Minibinder design against a Micrococcales polyketide cyclase/dehydrase

The target is a polyketide cyclase/dehydrase from Micrococcales, possibly a single domain of the full protein. Its site is a largely hydrophobic surface formed by helices, strands and loops, with a few polar and charged side chains. Every structure and binding effect described here is computed rather than measured.

Target sequence: MTGGGHSAEDADRPAVPRVVRRRVVEAGVDDVWALVGNLREHERLIPLTKIAAPDRTVRAGDRVVAVSARFVVDRMSVLAVRETQRGARWAELEKTGPLLAGRAHVAVRPCGPRSTLVVWAEDVTFAPLAGSVAGRLADAVQDIVLTAMCDLALARLARLV

Starting binder, 63 residues: MLRKILDLLKKLFKKTFKRFKKRIKNGSNPIPIAIDFFLLYILVQLFMIVADLEDEEKKRKKQ

The binder meets the site mainly through its second helix. All mutations are in the binder, and each trial is compared with the template, the best design so far, which is initially the starting sequence.

Trial 1. Variant I35S is predicted to bind more loosely than the template. Binder Ile35 packs against target Leu129 and Ala134, whereas serine only grazes them. A small polar side chain probably leaves this nonpolar patch poorly covered.

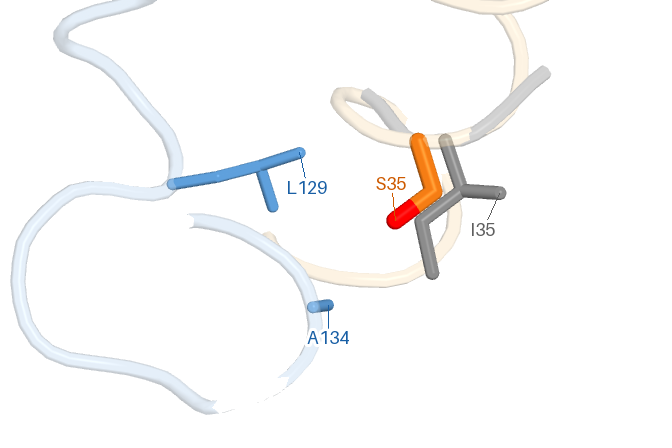
I35S beside target Leu129 and Ala134, with the old side chain gray, the new one orange and target residues blue. Only one of the repeated predictions is pictured each time, with dashes for its possible hydrogen bonds; the text counts only contacts that most of the models share.

Trial 2. Following F38L, the complex shows severely impaired predicted binding. Binder Phe38 rests on target Phe126, Ala138 and Val141, and the leucine variant has no reliable pose. Leucine is also hydrophobic, so the ring's size and flat shape seem to matter.

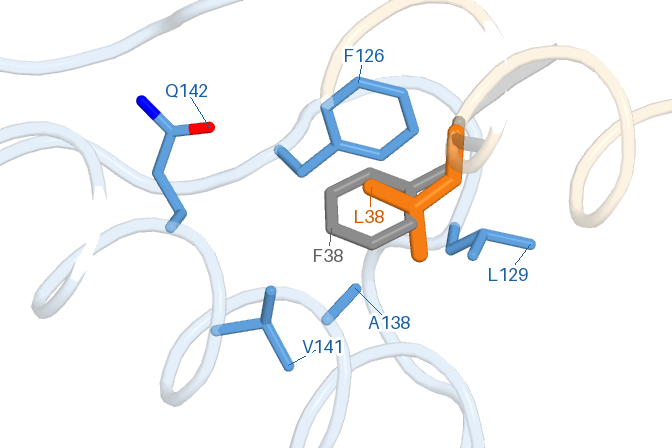
F38L with target Phe126, Leu129, Ala138, Val141 and Gln142.

Trial 3. When V44F is applied, binding is expected to weaken sharply. Binder Val44 sits against target Phe71 and Val72. With phenylalanine the binder cannot be placed with confidence, plausibly because the space is too tight for a ring.

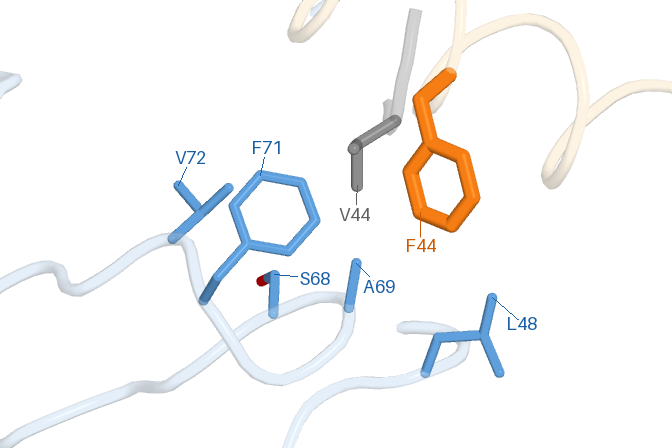
V44F with target Leu48, Ser68, Ala69, Phe71 and Val72.

Trial 4. Variant Y41M is modelled as a far looser binder. Binder Tyr41 nestles among target Val72, Leu99, Leu100, Phe126 and Gln142, and hydrogen-bonds to that glutamine. Methionine has neither ring nor hydroxyl, and either loss could explain why the pose becomes uncertain.

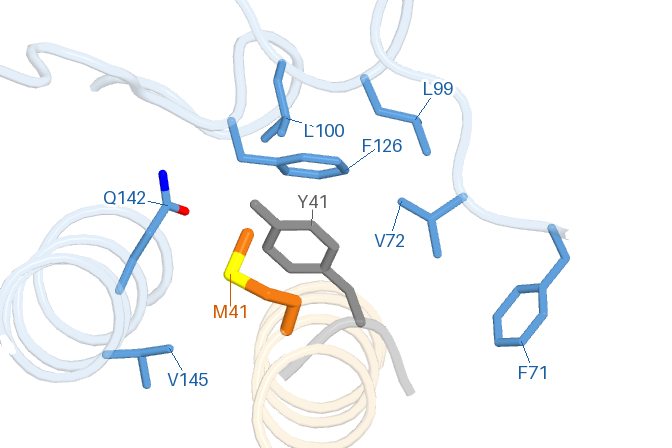
Y41M with target Val72, Leu99, Leu100, Phe126 and Gln142.

Trial 5. Following Q45M and F47R, predicted binding is essentially unchanged. Binder Met45 keeps the glutamine's contact with target Val145 and adds Leu146, while binder Ala34 gains target Pro128. Binder Arg47 only brushes target Leu48 and Ala69, where the phenylalanine packed against Leu48. Gain and loss may cancel, though neither mutation is isolated, and the template stays.

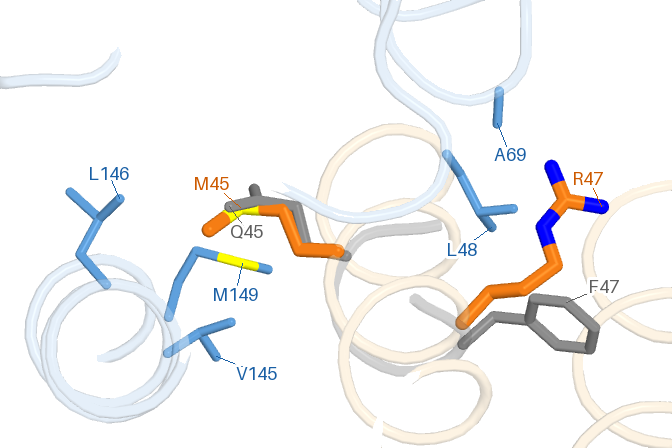
Q45M and F47R with target Leu48, Ala69, Val145, Leu146 and Met149.

Trial 6. When Q45E is applied, binding is expected to weaken greatly. Binder Gln45 lies on target Val145, and the glutamate variant yields no dependable pose. The two side chains are nearly the same shape, which points to the cost of burying a charge against a nonpolar helix face. Neutral methionine would avoid that cost.

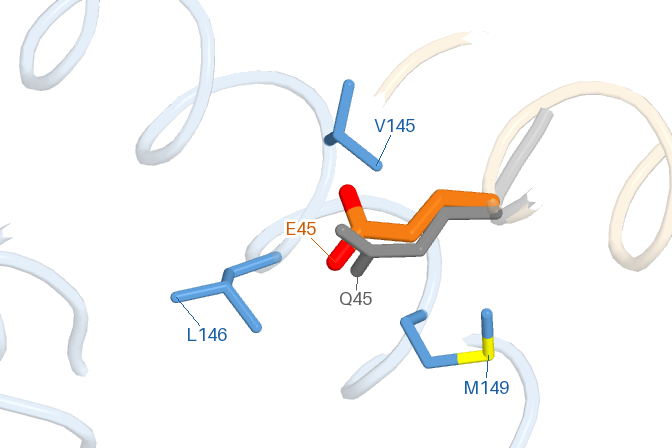
Q45E laid onto the earlier design's pose, with target Val145, Leu146 and Met149.

Trial 7. The variant with F38S and Y41H is predicted to be much looser, and its position on the target is unresolved. Both original rings pack against target Phe126, and both replacements are smaller and more polar. Their shares of the loss cannot be separated.

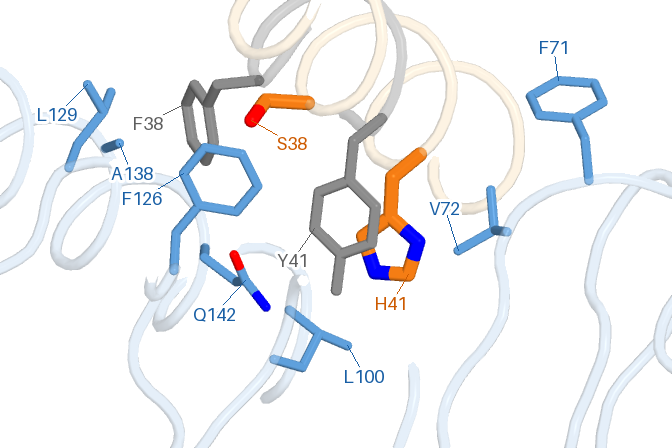
F38S and Y41H with target Val72, Leu100, Phe126, Ala138 and Gln142.

Trial 8. Following M48T, modelled binding is heavily impaired. Binder Met48 spans target Pro47, Leu48, Ser68 and Met149, but threonine reaches only Pro47 and Leu48. Binder Gln45 picks up target Met149, yet binder Tyr41 loses target Leu99 and Leu100, and binder Ile35 loses target Ala134. The long side chain appears to help seat the whole helix.

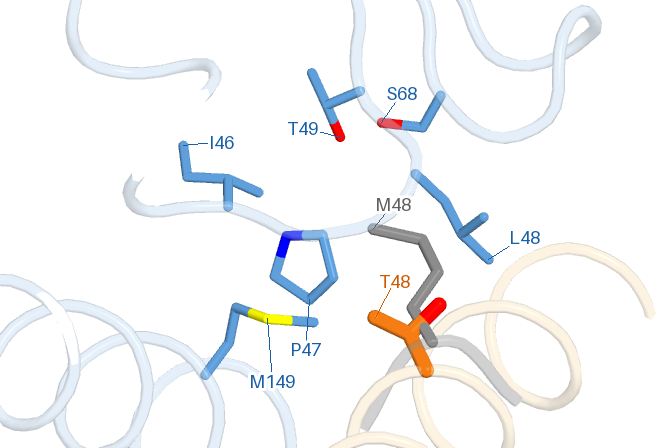
M48T with target Pro47, Leu48, Ser68 and Met149.

Trial 9. When F37M is applied, binding is expected to strengthen, and this variant becomes the template. Binder Phe37 packs against target Phe71, Leu99 and Phe126, whereas methionine settles on Pro128. Binder Ala34 also gains target Pro128, while binder Ile35 loses target Ala134 and binder Val44 loses target Phe71. The contacts alone do not explain the gain, though a flexible chain may fit more comfortably near the proline.

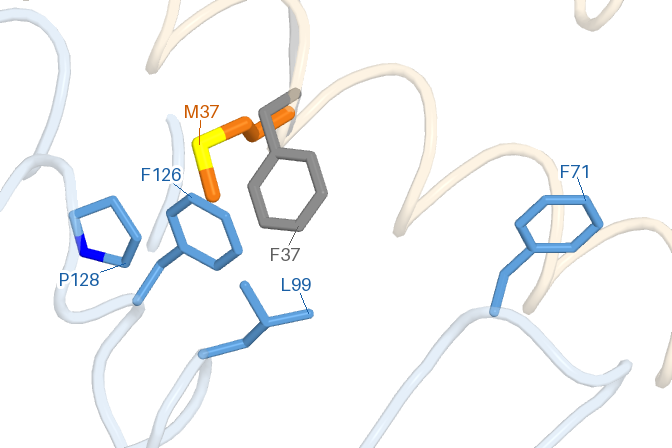
F37M with target Phe71, Leu99, Phe126 and Pro128.

Trial 10. Variant Y41F is computed to bind far more loosely than the template, with no trustworthy pose. Only the hydroxyl of binder Tyr41 is removed, and with it the hydrogen bond to target Gln142. Together with Y41M, this suggests that the pocket needs a well-placed polar tip as well as hydrophobic bulk.

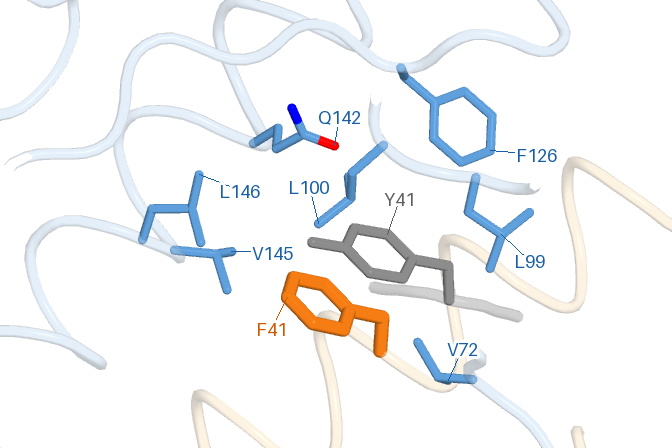
Y41F with target Val72, Leu99, Leu100, Phe126 and Gln142.

Trial 11. Following Y41H and E56Q, predicted binding drops steeply and the pose is again uncertain. Histidine can form hydrogen bonds but may be too short to replace tyrosine at target Gln142. Glutamine cannot keep the salt bridge between binder Glu56 and target Arg159. Earlier results make position 41 the likelier cause, but neither mutation is tested alone.

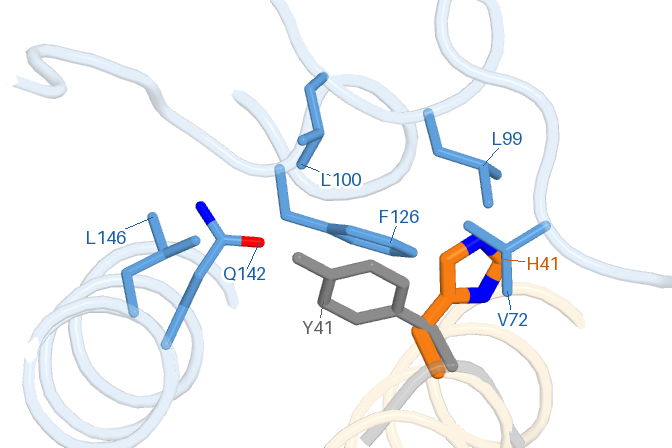
Y41H laid onto the earlier design's pose, with target Val72, Leu99, Leu100, Phe126 and Gln142.

Trial 12. When F17K and I31D are applied, binding is expected to strengthen, and both join F37M in the template. On the binder's first helix, Phe17 has no stable target contact, and Lys17 just skims target Phe71. Binder position 31 only grazes target Leu129, before and after, while binder Phe38 gains packing against that leucine. Replacing little-used hydrophobic side chains with charged ones may favor this pose, but the credit belongs to the pair.

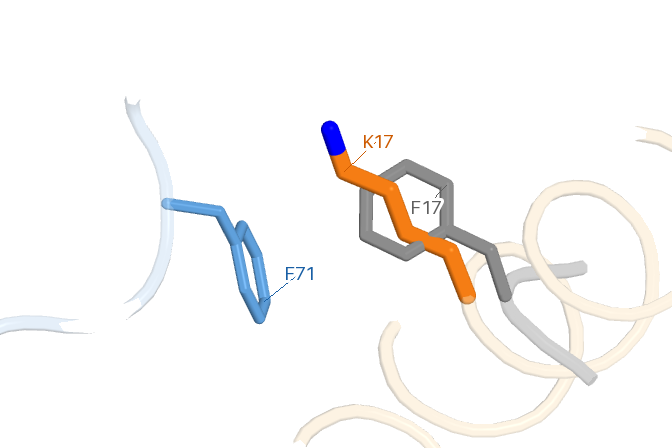
F17K with target Phe71.

Trial 13. The variant with I35F and M37F is predicted to be much looser. Binder Phe35 hardly reaches target Leu129, against which the isoleucine packs. In the current template, binder Met37 contacts target Leu99, Phe126 and Pro128, and phenylalanine keeps only Leu99. Rigid rings seem to fit poorly here, consistent with trial 9, although the effect of I35F alone is unknown.

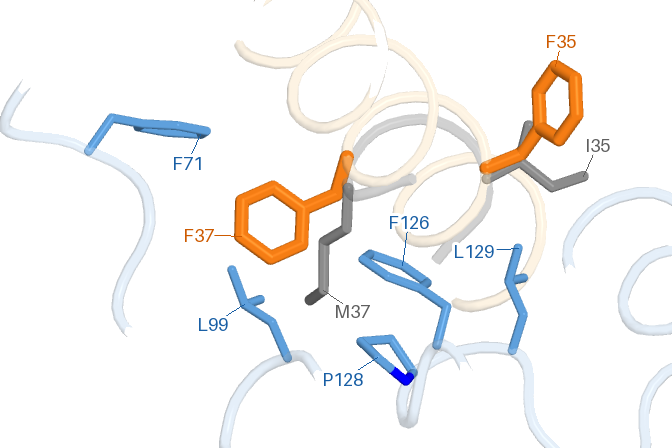
I35F and M37F with target Leu99, Phe126, Pro128 and Leu129.

Trial 14. Following F13L, modelled binding is impaired. In this template, binder Phe13 reaches from the first helix to target Phe71, and leucine makes no lasting contact. The longer aromatic side chain is probably needed to cross that gap.

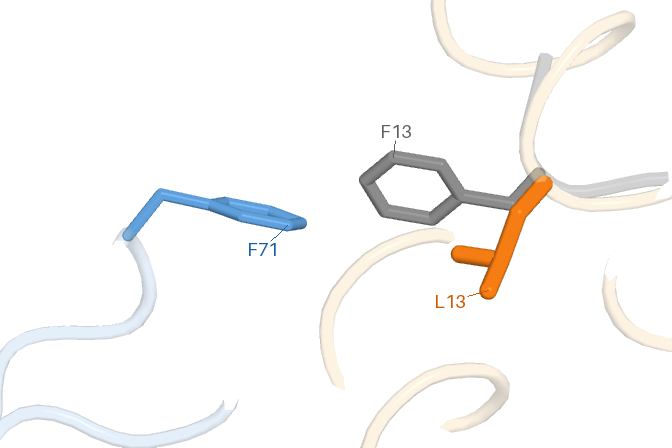
F13L with target Phe71.

Trial 15. When D52N is applied, binding is expected to stay about the same, so the template keeps Asp52. Asparagine preserves the packing on target Pro47 and Leu152 and trades the salt bridge with target Arg156 for a hydrogen bond. Binder Ile49 loses target Leu152. A neutral polar partner appears sufficient for this arginine.

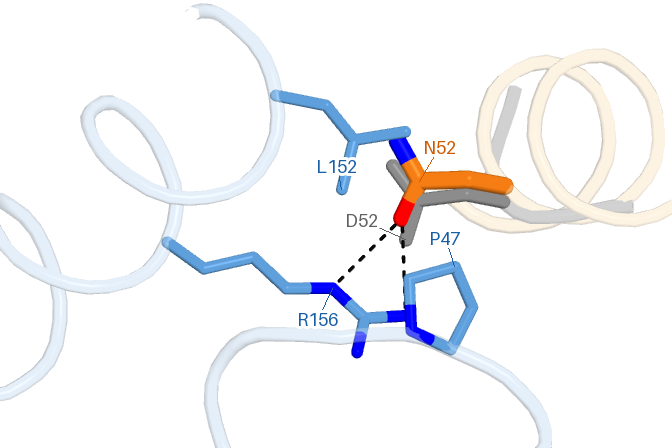
D52N with target Pro47, Leu152 and Arg156.

Trial 16. The variant with F38M and M48G is computed to be far looser. Binder Met38 keeps target Phe126 and Ala138 but loses Leu129 and Val141. Binder Gly48 scarcely meets target Pro47 and Leu48 and gives up Ser68 and Met149, and binder Asp52 loses target Pro47. New contacts from binder Ile42 to target Gln142, and from binder Val44 to target Ser68 and Ala69, evidently do not compensate. The result echoes trials 2 and 8 without separating the mutations.

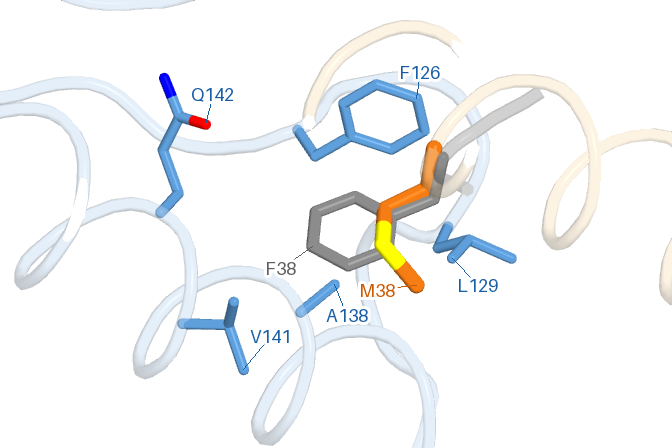
F38M with target Phe126, Leu129, Ala138, Val141 and Gln142.

The best design overall is the template from trial 12, carrying F17K, I31D and F37M. It is predicted to bind far better than the starting design, with a confidently modelled interface.

Final sequence: MLRKILDLLKKLFKKTKKRFKKRIKNGSNPDPIAIDMFLLYILVQLFMIVADLEDEEKKRKKQ

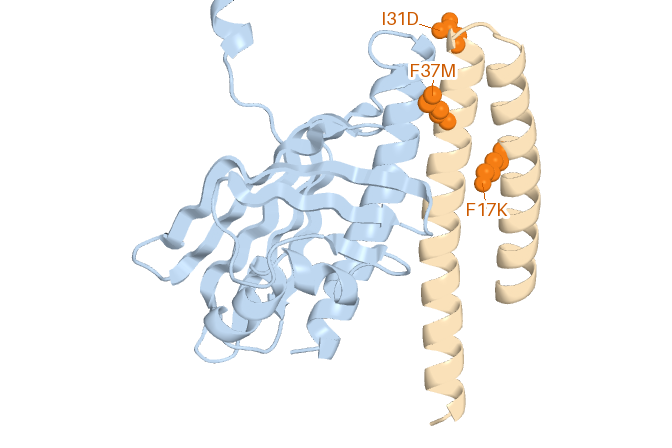
The final complex, with the target pale blue, the binder pale orange and side chains that differ from the start as orange spheres.

The predictions favor a hydrophobic helix face built around binder Phe38, Tyr41 and Met48. Position 38 wants an aromatic ring against target Phe126 and Val141, and position 48 a long nonpolar chain reaching target Ser68 and Met149. Position 41 wants tyrosine beside target Gln142, although their hydrogen bond is not evident in the final model. Around this core, the models prefer binder Ile35 on target Leu129, flexible binder Met37 by target Pro128, compact binder Val44 on target Val72, and binder Phe13 on target Phe71.

Toward the edges, the predictions favor binder Lys17 and Asp31 as a pair and accept either Asp52 or Asn52 opposite target Arg156. Binder Glu56 pairs with target Arg159, but its own contribution is untested. They argue against shrinking the side chains at binder positions 35, 38 or 48, removing the hydroxyl at 41, adding a ring at 44, or placing a negative charge at 45.